Target, Lin1298 protein: MMNLKNIFEKWGYGHLKEEIEDLEDGYEVVINVVDRDTFNLMNDLNESTKFTVYEDCINDTITIAHS

Starting nanobody (VHH): EVQLVESGGGLVQPGGSLRLSCAASGRTISENAMAWYRQAPGKGRELVAGITRRGRTNYADSVKGRFTISRDNAKNTLYLQMNSLRPEDTAVYYCVASTKSSYSTGELPEGNVNYWGQGTLVTVSS

Co-folded model of the target and the binder:
């Protein structure tokens, strides 16, 4: 069972309420890469089987899509 | 497929106002992050204002307090209200959209734009 809010909070991204809610509603969002915790968030989401997370090295972002 | 058509550009005196409109076709604007970009003659494109699916806005420092981005989901239309216009605001203004609903900073990078309008010219001159 996925708890998206807890995963975001674990890595310091709990403040991204809009992005969390949009993901819960089936939308795709973009998170700016800030530090290593952005990639830790990516890894946890990829492990969940509910999300596929893509890195964009050109724009320094990750994109979170539904699997 | 999303098509974006801008209107409302024209010639205006310094200190004047214009409202730009952007009609979307093929899909609802209410689901996408959108923005206005502009390109002055001989210059690169720059982000002017952005809005996320849920309505969170951002503005370039050069226009903050003078320009307002908004949209009407029922009309599938994005707006840019431009007040206190200056000669340096002279540019072609582009309506743009992403396939994503939001960006954590609120800014839609040029490389992440999926759809560009054709542009509407705004000239601010005496």
């Amino acid at each position: 069972m996925m708890n998206l809010k807890n995963i975001f909070e674990k890595w310091g991204y709990g403040h991204l309420k809009e992005e969390i809610e949009d993901l819960e509603d089936g939308y795709e969002v973009v998170i700016n890469v800030v530090d290593r915790d952005t990639f830790n968030l990516m890894n946890d989401l990829n492990e969940s089987t509910k999300f596929t997370v893509y890195e964009d090295c050109i724009n320094d972002t990750i994109t979170i899509a539904h699997s | 497929e999303v098509q974006l058509v801008e209107s409302g550009g024209g010639l205006v005196q310094p200190g004047g106002s214009l409202r730009l409109s952007c009609a979307a076709s093929g899909r609802t604007i209410s689901e996408n992050a959108m923005a206005w970009y502009r390109q002055a003659p001989g210059k690169g494109r720059e982000l002017v204002a952005g809005i996320t699916r849920r309505g969170r806005t951002n503005y370039a420092d050069s226009v903050k307090g003078r320009f307002t981005i908004s949209r009407d989901n029922a009309k599938n239309t994005l707006y840019l209200q431009m007040n206190s216009l200056r000669p340096e605001d002279t540019a072609v203004y582009y309506c743009v959209a992403s396939t994503k609903s939001s960006y954590s900073t609120g800014e839609l990078p040029e490389g992440n734009v999926n759809y560009w309008g054709q542009g509407t010219l705004v000239t601010v001159s005496s």

The site combined an acidic helical stretch of the target (E18, E19, E21, D22, D25) with a neighbouring strand around V30. Arginines in the binder's CDR2 faced the acids, while CDR3 paired with the strand, backbone to backbone. Numbering is sequential along each chain rather than by an antibody scheme. All the complexes were modelled, and the binding outcomes are predictions drawn from them, not measurements.

The binder with K100→L, G111→S and N112→Y was predicted to bind more avidly than the start, and became the best design so far. L100 gave up a salt bridge to target E28 but lay against E28, V29 and V30. S111 took over hydrogen bonding to target N59, while the larger Y112 reached V30 and hydrogen-bonded to D56, T61 and T63. Those gains may have outweighed the lost charge pair, though no replacement was tested separately.

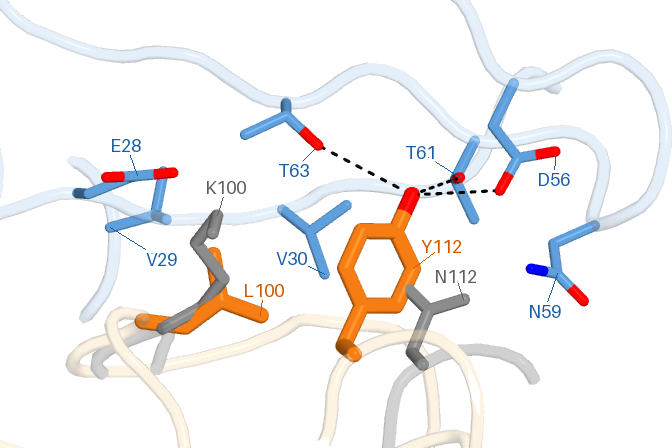
K100→L and N112→Y near target E28, V30, D56 and T63, with old side chains gray, new ones orange and target residues blue. These views use one predicted model apiece and draw its polar contacts as dashes; a bond that most other predictions lack is treated as absent in the text.

S101→P, S102→R and Y112→L together probably impaired binding severely, and the model could not place the binder reliably. Both serines had made backbone hydrogen bonds, to target E28 and V30 respectively. Proline lacks an amide hydrogen, arginine needs far more room than serine, and leucine cannot make tyrosine's polar contacts, so any of them could have contributed.

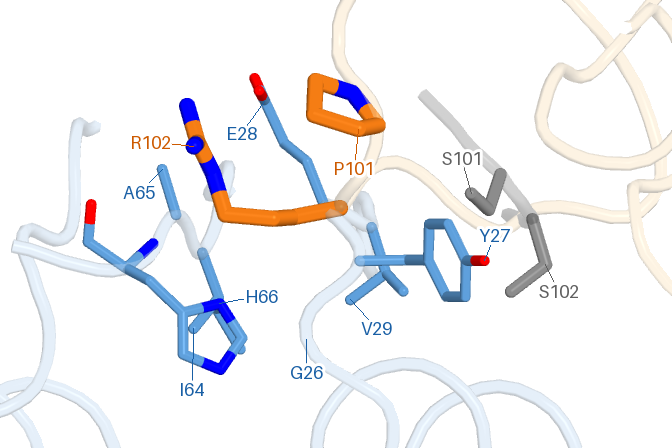
S101→P and S102→R laid onto the earlier design's pose, near target Y27, E28 and V29.

Taken alone, the R56→Y variant was expected to bind far less tightly than the best design so far. Binder R56 had formed salt bridges with target E18 and E19, which a neutral ring cannot do. Lost charge is a likely explanation, although there was no dependable complex to inspect.

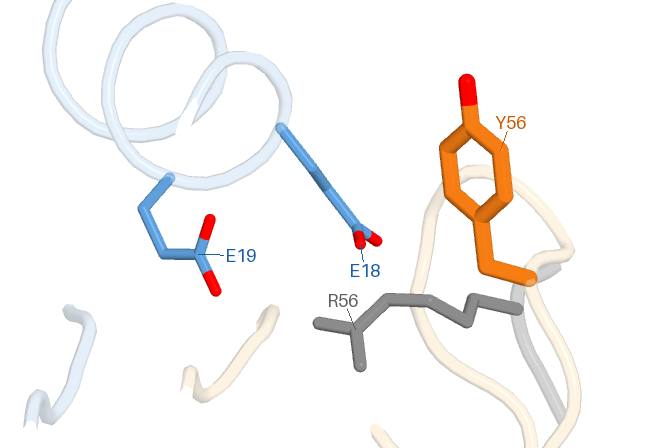
R56→Y beside target E18 and E19.

With E31→G, the binder was predicted to hold the target more avidly, and this replacement was carried forward. The CDR1 glutamate had rested against target Y27, which glycine only grazed. The contacts don't explain the gain, but removing a negative charge near so acidic a surface may have helped.

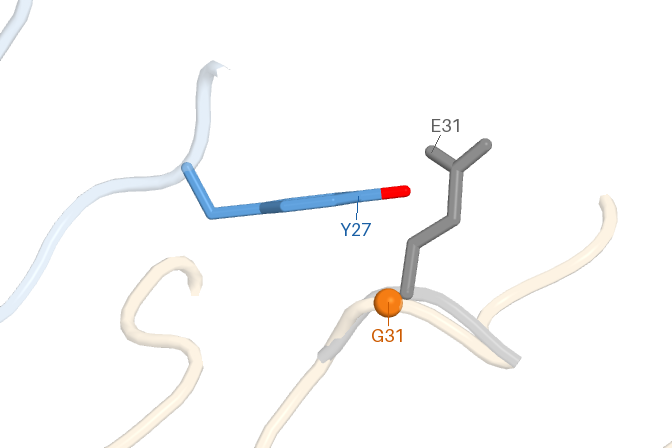
E31→G next to target Y27.

S102→I was computed to impair binding greatly. Isoleucine kept the backbone bond to target V30 and touched E18, E19 and V29, but lost serine's hydrogen bond to D22. Binder T52 and Y103 also lost their bonds to target E18 and E19, although S101 and S104 gained some. This suggests that a branched, nonpolar side chain fitted poorly between the strand and the acidic helix.

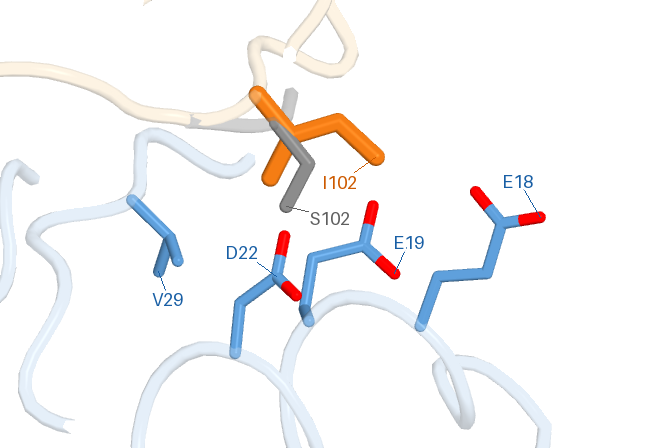
S102→I among target E18, E19, D22 and V29.

The variant combining R53→E, L100→F and S102→L was expected to bind much less tightly than the best design so far, and had no convincing placement. Binder R53 had paired with target D22 and D25, which would tend to repel glutamate. Position 102 again lost its hydroxyl, and the effect of a bulky ring at 100 could not be separated from the rest.

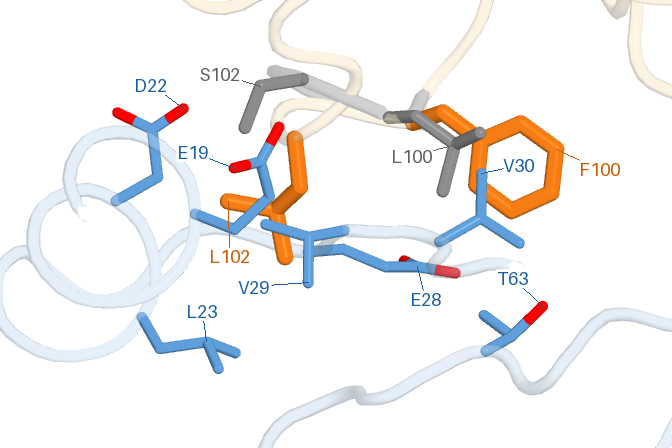
S102→L and L100→F overlaid on the earlier pose, near target E19, D22, E28 and V30.

A binder carrying R53→T, S104→R and T105→D was predicted to bind far less avidly, with its position on the target unresolved. Besides removing the salt bridges at 53, this replaced a small serine that had nestled against target L16 and I31 and hydrogen-bonded to N32. Arginine may have been too large there, and D105 added an acid where threonine had touched target N32.

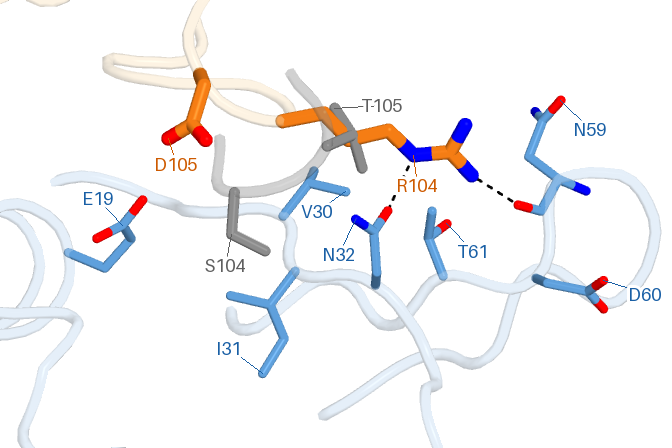
S104→R and T105→D near target V30, I31, N32 and N59.

T28→S, T99→E and L100→K improved predicted binding, and this variant became the best design so far. The restored K100 regained its salt bridge to target E28 and lay along V30 and T63. Binder S28 made no lasting contact and E99 only brushed target E28, so lysine is a plausible contributor, though it was not isolated. Elsewhere, binder S102 gained a hydrogen bond to target E19, and P109 and Y112 settled against target N59 and T63.

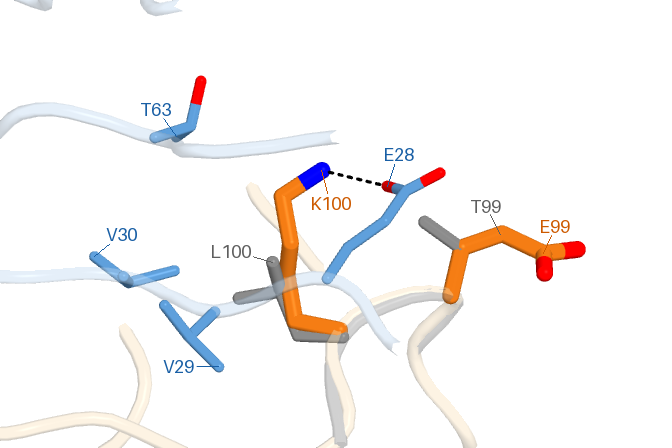
L100→K and T99→E with target E28, V29, V30 and T63.

On its own, K100→N was expected to leave the binder much less tightly bound. Asparagine touched only target V30, losing E28 and T63, and the new packing by binder P109 and Y112 disappeared. Leucine had served in an improved design without a salt bridge, so reach and nonpolar surface probably mattered here as well as charge.

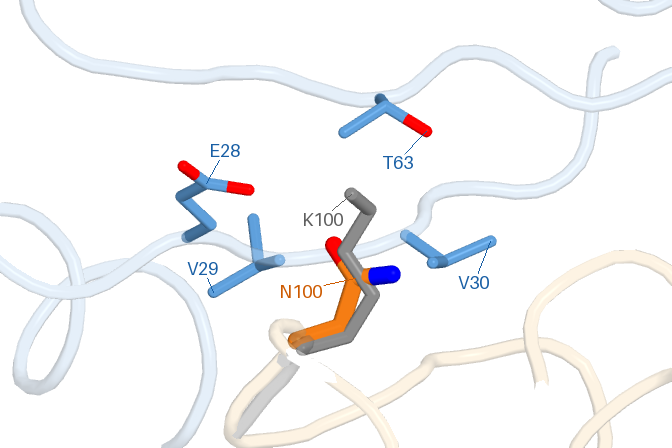
K100→N facing target E28, V29, V30 and T63.

The binder with E99→D, E107→G and L108→I was predicted to bind less avidly than the best design so far. The shorter D99 lost a glancing contact with target E28, while 107 and 108 had no stable contact before or after. Binder S102 and Y103 lost hydrogen bonds to target D22 and E19, despite new contacts from R53 to target Y27 and Y103 to target V30. An indirect change in loop shape could account for this.

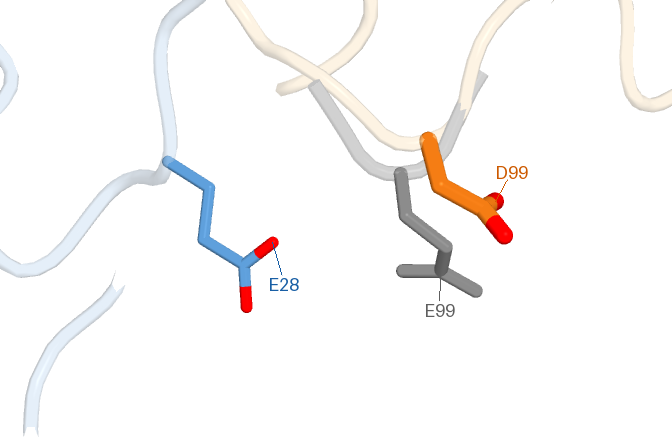
E99→D near target E28.

R54→H, L108→F and S111→T were computed to impair binding sharply, and gave no trustworthy complex. Binder R54 had bridged target E21, D22 and D25, a job poorly suited to a shorter, mostly neutral histidine. Threonine at 111 might also have disturbed the bond to target N59, so the cause remained uncertain.

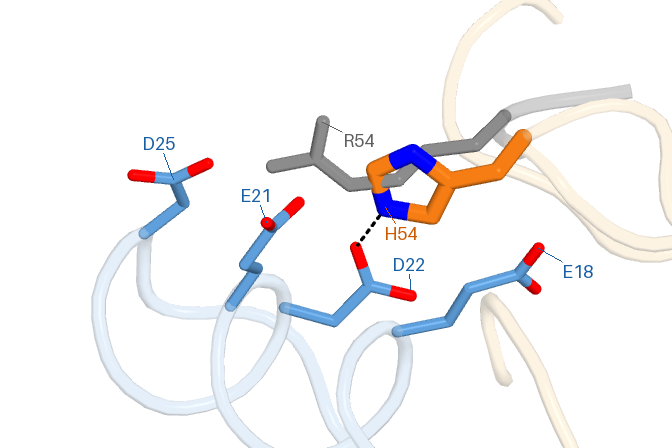
R54→H among target E18, E21, D22 and D25.

Taken alone, the E107→F variant was expected to bind less tightly than the best design so far. Neither side chain engaged the target consistently, so the contacts offered no explanation.

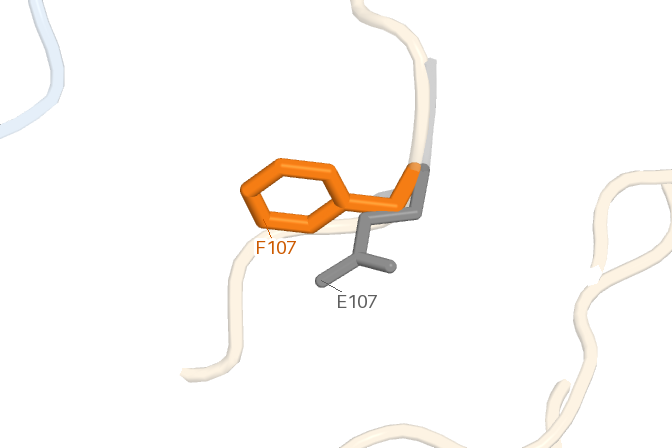
E107→F, with no target residue close enough to draw.

With T52→K, R56→Y and Y112→F, the binder was predicted to bind far less avidly and could not be positioned with confidence. Binder T52 had hydrogen-bonded to target E18, and Y112 to D56 and T61, bonds that phenylalanine's side chain cannot make. R56→Y had already fared very badly alone, so this said little about the other replacements.

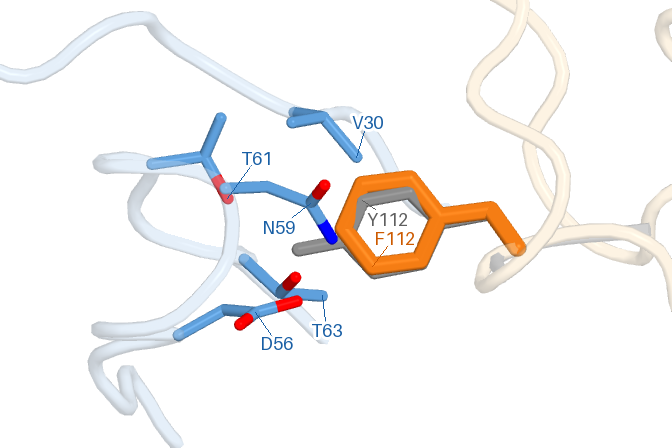
Y112→F near target V30, D56, T61 and T63.

R53→M, R54→S and Y112→L greatly weakened modelled binding, leaving no reliable arrangement. Both arginines facing target D22 and D25 became neutral, and position 112 lost its ring and hydroxyl. CDR2 and CDR3 may therefore have lost their grip together.

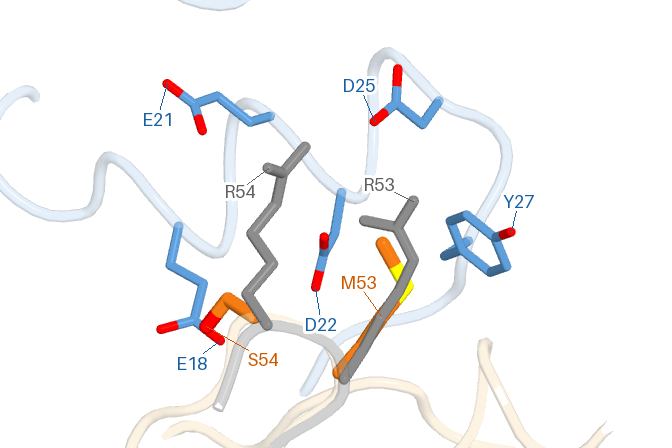
R53→M and R54→S superimposed on the earlier pose, beside target E21, D22, D25 and Y27.

The variant with only R53→I was expected to bind far less tightly than the best design so far, and its placement was uncertain. Arginine had both leaned on target Y27 and paired with D22 and D25. Isoleucine offers nonpolar surface without that reach or charge, which apparently was not enough.

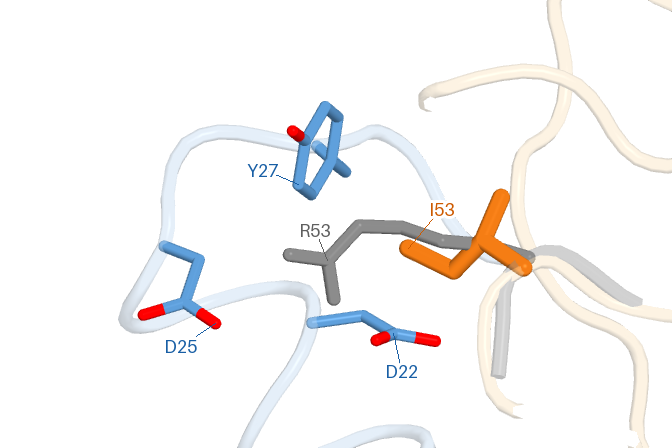
R53→I beside target D22, D25 and Y27.

The binder with Y103→I, S104→V and Y112→M was predicted to bind much less avidly, again without a well-defined complex. Binder Y103 had bonded to target E19 through its backbone, which isoleucine could in principle preserve. Losing the hydroxyls at 104 and 112, near target N32 and D56 respectively, seems a likelier cause, but the effects were not separated.

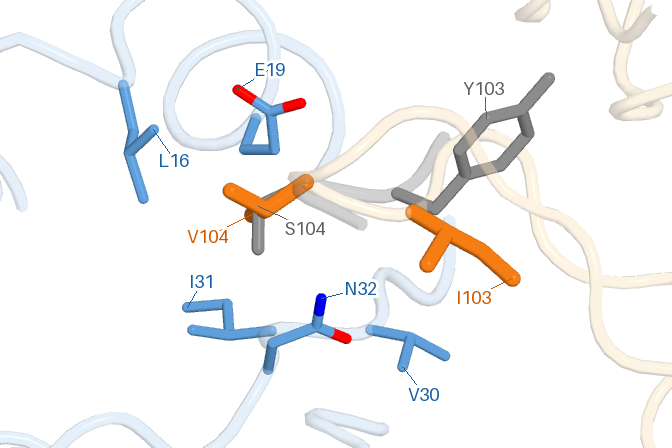
S104→V and Y103→I with target L16, E19, V30, I31 and N32.

The best design overall carried T28→S, E31→G, T99→E, G111→S and N112→Y, with K100 back as it began. Its predicted binding was far better than the start's, and its interface was modelled with moderate confidence.

Final sequence: EVQLVESGGGLVQPGGSLRLSCAASGRSISGNAMAWYRQAPGKGRELVAGITRRGRTNYADSVKGRFTISRDNAKNTLYLQMNSLRPEDTAVYYCVASEKSSYSTGELPESYVNYWGQGTLVTVSS

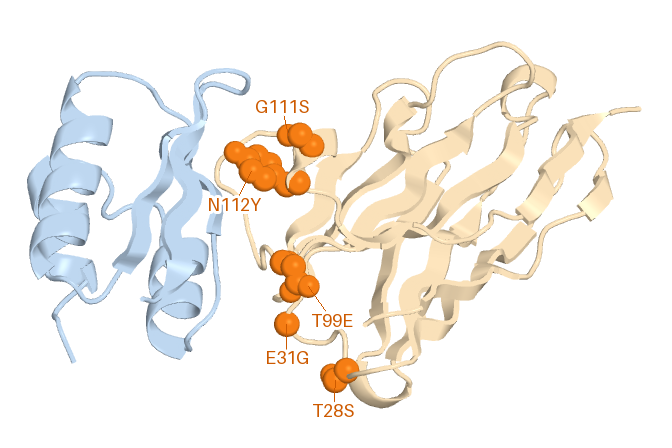
The final complex, with the target pale blue, the binder pale orange and side chains that differ from the start as orange spheres.

For this target, the predictions favor a positively charged CDR2, with arginines at binder positions 53, 54 and 56 reaching the acids from target E18 to D25. Single replacements support that at 53 and 56, while the case for 54 rests on contacts and combined changes. In CDR3 they favor a long side chain at 100, with lysine able to pair with target E28, and small polar residues at 101, 102 and 104, where the backbone runs along the target strand. Binder S111 and Y112 appear to extend the interface through hydrogen bonds to target N59, D56 and T61, and glycine is preferred to glutamate at binder position 31. They argue against neutralizing the CDR2 arginines, putting asparagine at 100, swapping the strand-pairing serines for bulky or nonpolar residues, and assuming that a loop position without contacts, such as 107, is free to change.